# Designing a minibinder for RepH

The target was RepH from *Helicobacter pylori*.

Target sequence: MPKKQPNSAETHSKHDKYNQENAPYKAFGFIIYPESATPNFVEILNENFDGSWALSPLHDKDLNEDGSPKKPHFHAIIVFDKKQRPAAVKKLLKLINQNEKTITYTNNERVKGAYEYFTHQNNPEKAQYNETGIQLFKGFDINDFKSKKELKELELQLISDIEFFIQKQGITEYSDLFFWTMDNQPKWAKLLRQKYTRHITALITSQREKHRR

Starting binder: MAIKFSNFGTKANEERFFDLFIRVAQTGDEKELEEVLANLEEVKEAHDTPHVNFMIEFAKKQIEALRR

Every structure and outcome here came from computer prediction, not laboratory measurement.

## The N-terminal loop and first helix

The first trial put leucine in place of the binder's Lys4 and tyrosine in place of Arg16. Lys4's backbone had hydrogen-bonded to target Asn130 and Thr132, and Arg16 to the backbone of target Glu131 and Ile134. Following these replacements, predicted binding was far worse than for the starting design, our reference until something bettered it. The binder shifted, with Leu4 grazing target Gln135 and Tyr16 resting on target Leu136. Losing the hydrogen bonds probably hurt.

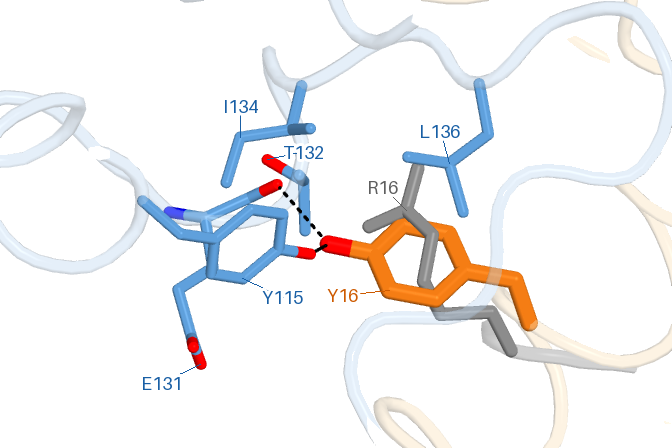
Tyrosine (orange) in place of Arg16 (gray), with target Glu131, Thr132, Ile134 and Leu136 in blue. Throughout, dashed lines are the polar contacts of just the one model drawn; a bond that most other predictions lack is treated as absent in the text.

Next came leucines in place of Asn7 and Ala25, and tyrosine in place of Phe18. On the target, Asn7 had bonded to Gly133's backbone, Ala25 had touched Phe164, and Phe18 had nestled among Phe165, Trp180, Gln185 and Trp188. All told, this variant was predicted to bind far more weakly. It could not be placed reliably; perhaps the largely aromatic pocket had no room for a hydroxyl.

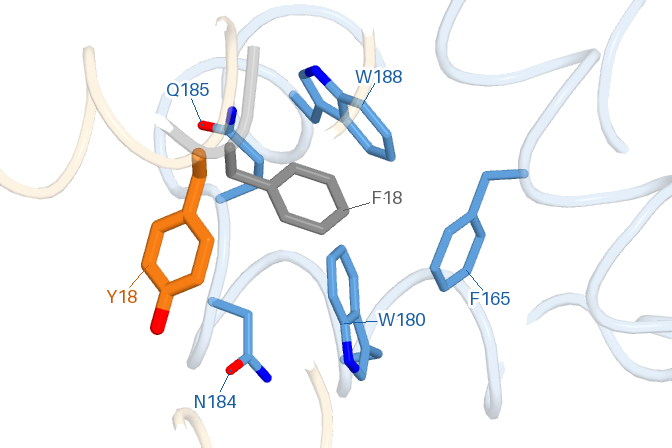
Tyrosine in place of Phe18, with target Phe165, Trp180, Gln185 and Trp188.

The third trial put threonine in place of Phe5, a loop residue lying against target Thr132. The takeaway: modelled binding deteriorated. Thr5 made no lasting contact, suggesting that it lacked the ring's reach, although binder Asn13 gained a hydrogen bond to target Leu136's backbone.

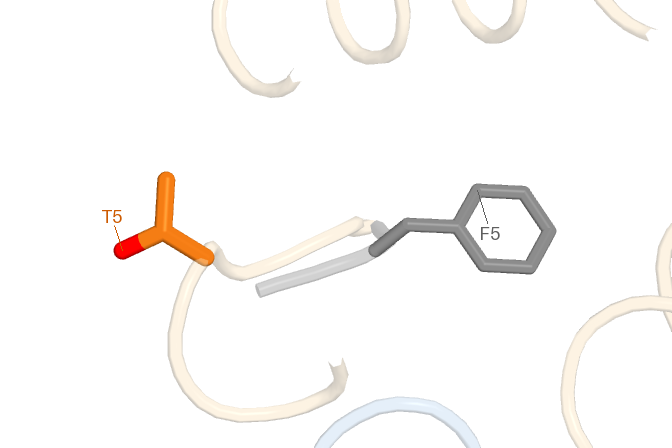
Threonine in place of Phe5, with the old binder laid onto the new pose.

Then came glutamine in place of the pocket residue Phe18, and asparagine in place of Arg23, which had touched target Gln157 and formed a salt bridge with target Asp161. Computed affinity turned out far lower. No dependable pose emerged, plausibly because amides supplied neither aromatic packing nor positive charge.

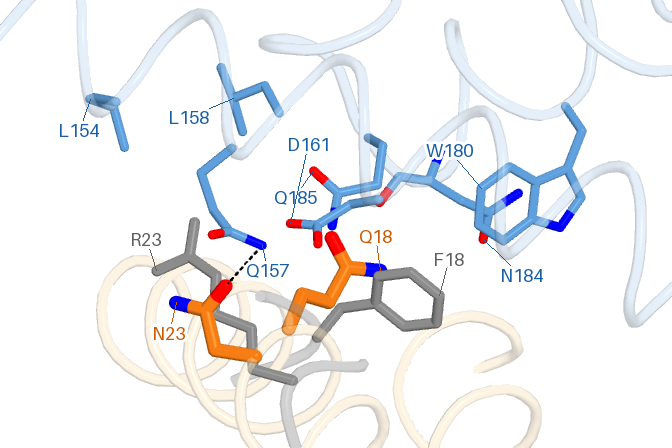
Glutamine in place of Phe18 and asparagine in place of Arg23, with target Gln157, Asp161, Trp180 and Gln185.

The fifth trial put tyrosine in place of Phe5, histidine in place of Arg23 and methionine in place of Gln26. Phe5 had met target Thr132, both others target Asp161, and Gln26 also target Phe164. Following these replacements, RepH was expected to be bound far worse than by the reference. The binder's position became uncertain, and removing both polar links to Asp161 may have contributed.

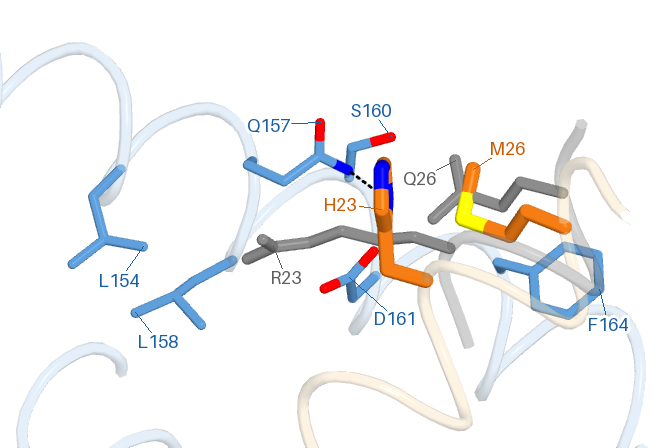
Histidine in place of Arg23 and methionine in place of Gln26, with target Gln157, Asp161 and Phe164.

## Charged positions on the helices and loop

The sixth trial put lysine in place of Gln26, beside target Asp161 and Phe164, and glutamate in place of third-helix Gln62, which had only brushed target Phe164 and Lys168. All told, this variant was predicted to bind more strongly, and it became the reference. Lys26 formed a salt bridge with target Asp161 and a hydrogen bond with target Ser160, while Glu62 paired with target Lys168. Complementary charges likely helped, though neither replacement was tested alone.

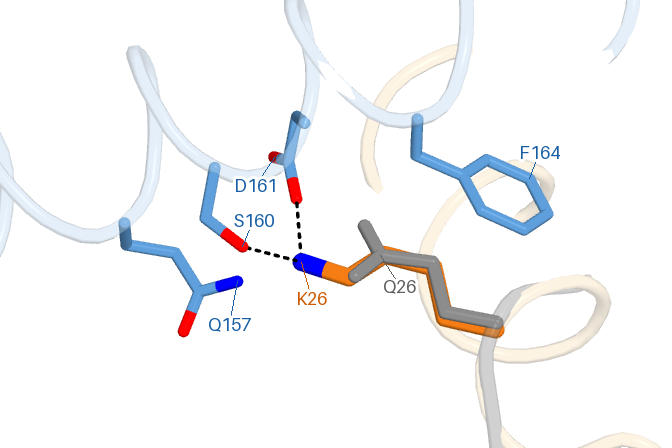
Lysine in place of Gln26, with target Ser160, Asp161 and Phe164.

Next was histidine in place of Lys4, whose backbone had bonded to target Thr132. The takeaway: predicted binding held roughly steady, and the reference stayed. His4 skimmed target Gln135, and binder Ala2 lost its bond to target Asn130. New packing between binder Arg16 and target Leu136 may have compensated.

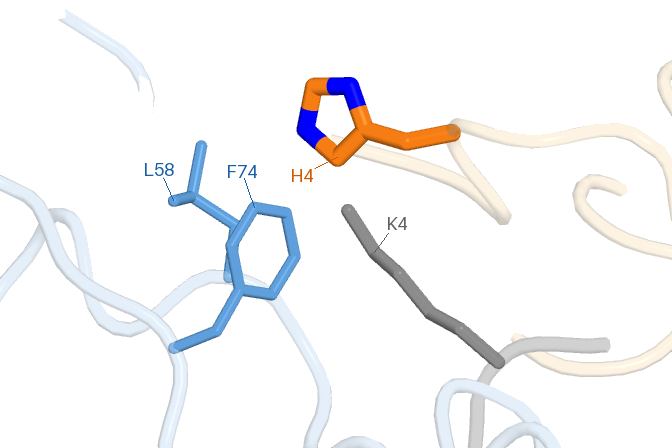
Histidine in place of Lys4, with target Leu58 and Phe74 and the old binder laid onto the new pose.

The eighth trial put arginine in place of Lys4, glutamate in place of Asn7 and glutamine in place of Glu62. These had engaged target Thr132, Gly133 and Lys168, respectively. Computed affinity turned out lower. Both loop positions lost their hydrogen bonds, and Gln62 still touched Lys168 but without a salt bridge. Any of these losses could have mattered.

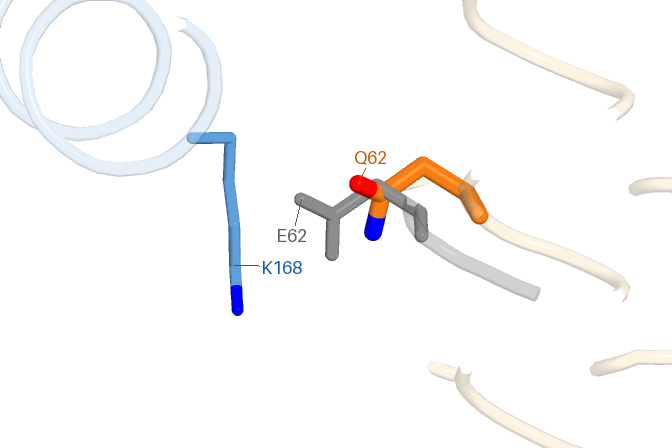
Glutamine in place of Glu62, with target Lys168.

## The helices against the target's aromatic face

The ninth trial put methionine in place of third-helix His51, which had leaned on target Asn184. Following this replacement, RepH was predicted to be bound better, so Met51 joined the reference. It kept Asn184 and reached target Trp180, although some packing around target Thr132 and Ile134 disappeared. A flexible, nonpolar chain probably suited the tryptophan ring.

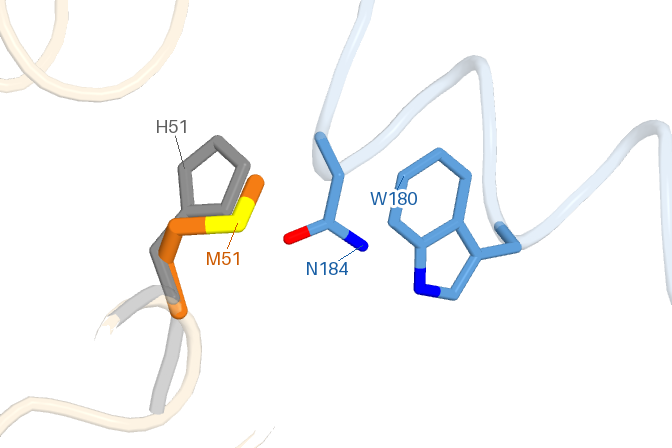
Methionine in place of His51, with target Trp180 and Asn184.

Then came methionine in place of Phe58, which had spanned target Phe164, Phe165, Lys168 and Gln169. All told, modelled binding was about the same, and the reference kept Phe58. Met58 touched only Phe164, suggesting that the ring's wider coverage was dispensable.

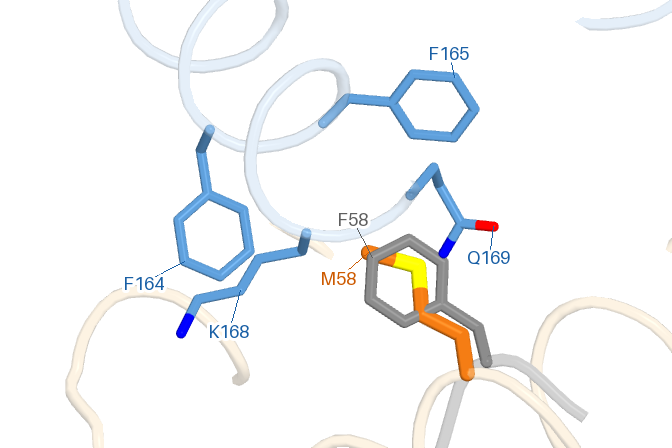
Methionine in place of Phe58, with target Phe164, Phe165, Lys168 and Gln169.

The eleventh trial put alanine in place of Phe18, in the target's aromatic pocket, and methionine in place of Ala25, against target Phe164. The takeaway: predicted binding deteriorated sharply. There was no trustworthy pose to inspect. An emptied pocket seemed a likely cause, though Met25 could have contributed.

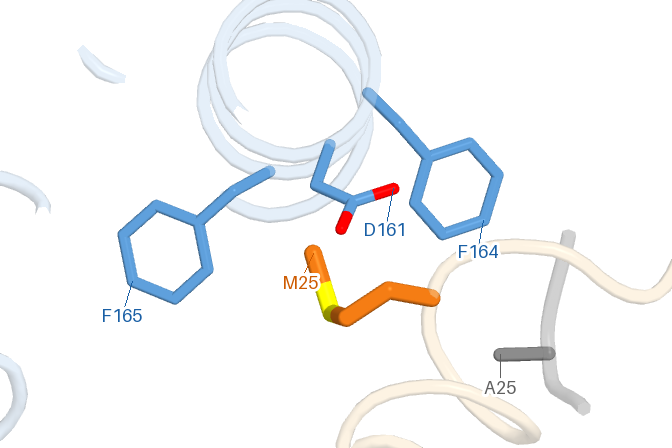
Methionine in place of Ala25, laid onto the earlier design's pose, with target Asp161, Phe164 and Phe165.

Next came alanine in place of Lys4 and aspartates in place of Glu15 and Glu62. On the target, Lys4 had engaged Thr132, Glu15 had touched Pro186 and made a backbone hydrogen bond to Gln185, and Glu62 had paired with Lys168. Computed affinity turned out lower. Ala4 found no stable partner, and both aspartates scarcely reached the target. They kept glutamate's charge but, one carbon shorter, may have lacked its reach.

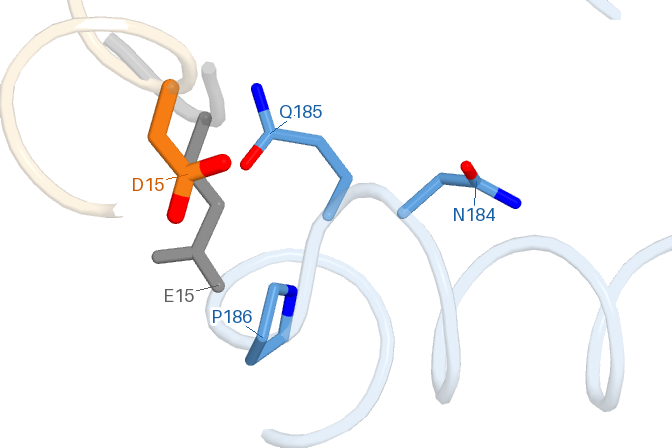
Aspartate in place of Glu15, with target Asn184, Gln185 and Pro186.

The thirteenth trial put glutamine in place of Glu15, beside target Gln185 and Pro186, and asparagine in place of Met51, against target Trp180 and Asn184. Following these replacements, predicted binding was worse than the reference's. Gln15 preserved its predecessor's contacts, whereas Asn51 merely grazed Asn184, making lost packing at 51 the likelier explanation.

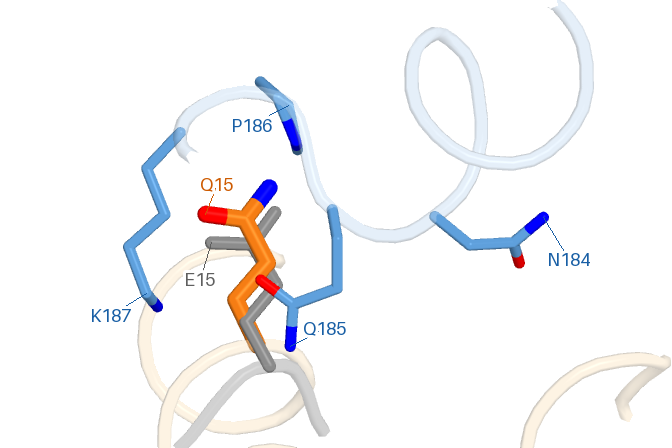
Glutamine in place of Glu15, with target Gln185, Pro186 and Lys187.

Then came leucine in place of Ala25, valine in place of Thr49 and methionine in place of Phe58. Ala25 and Phe58 had shared target Phe164, while Thr49, in a loop, had no consistent contact. All told, this variant was predicted to bind more strongly, and it became the reference. Leu25 lay on target Phe164, Met58 met target Phe165 and Gln169, and Val49 remained unengaged. Binder Arg23 switched its salt bridge from target Asp161 to Glu131, and Met51 lost target Trp180. Leu25 and Met58 may have fitted the aromatic surface better together, but the contacts did not settle the cause.

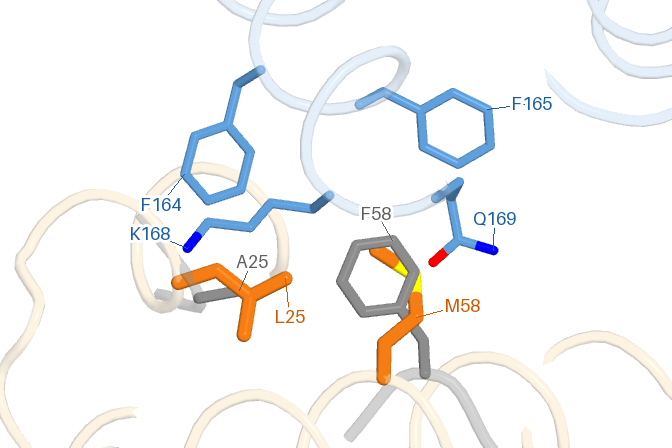
Methionine in place of Phe58 and leucine in place of Ala25, with target Phe164, Phe165 and Gln169.

## The N-terminal loop and third helix

The fifteenth trial put arginine in place of Lys4, whose backbone had bonded to target Asn130 and Thr132, and aspartate in place of Glu62, the partner of target Lys168. The takeaway: predicted binding deteriorated greatly. No reliable pose remained. A broken salt bridge was plausible, but each replacement had appeared earlier with milder results, leaving the size of this drop unexplained.

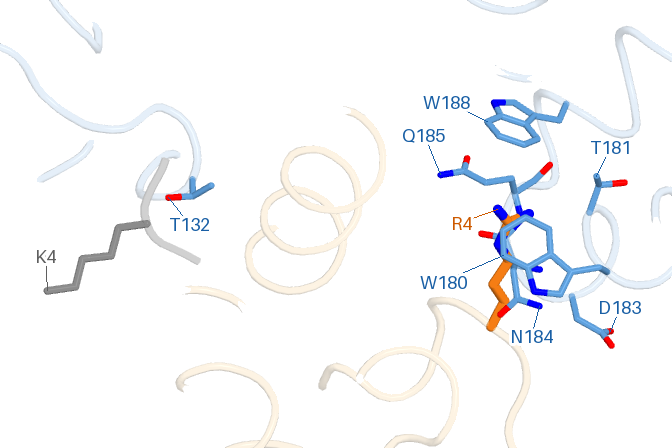
Arginine in place of Lys4, laid onto the earlier design's pose, with target Thr132, Trp180, Asn184 and Gln185.

## The whole interface

The best design came from the fourteenth trial and carried Leu25, Lys26, Val49, Met51, Met58 and Glu62. It was predicted to bind far better than the start, with a confidently modelled interface.

Final binder: MAIKFSNFGTKANEERFFDLFIRVLKTGDEKELEEVLANLEEVKEAHDVPMVNFMIEMAKKEIEALRR

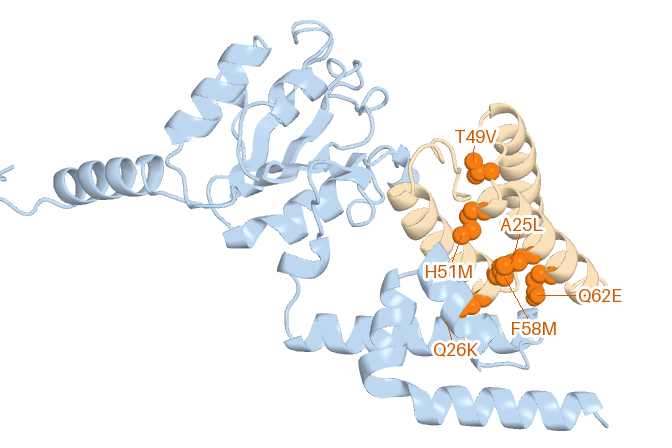
The final complex, with the target pale blue, the binder pale orange and side chains changed from the start as orange spheres.

So what did RepH want from a binder? The predictions favored phenylalanine at binder position 18, among target Phe165, Trp180 and Trp188. Every variant without it fared far worse, though each carried other replacements too. Around it they favored nonpolar side chains: Leu25, Met51, the unchanged Phe54, and methionine or phenylalanine at 58.

They also favored opposite charges, with binder Lys26 facing target Asp161 and binder Glu62 facing target Lys168. Along target residues 130 to 134, the best design kept its own Lys4, Phe5, Arg16 and Arg23, though histidine was tolerated at 4. The predictions argued against small polar residues at 5 and 51 and, on the evidence of combined replacements, against shortening Glu15 or Glu62, or removing the charge at 16, 23 or 62.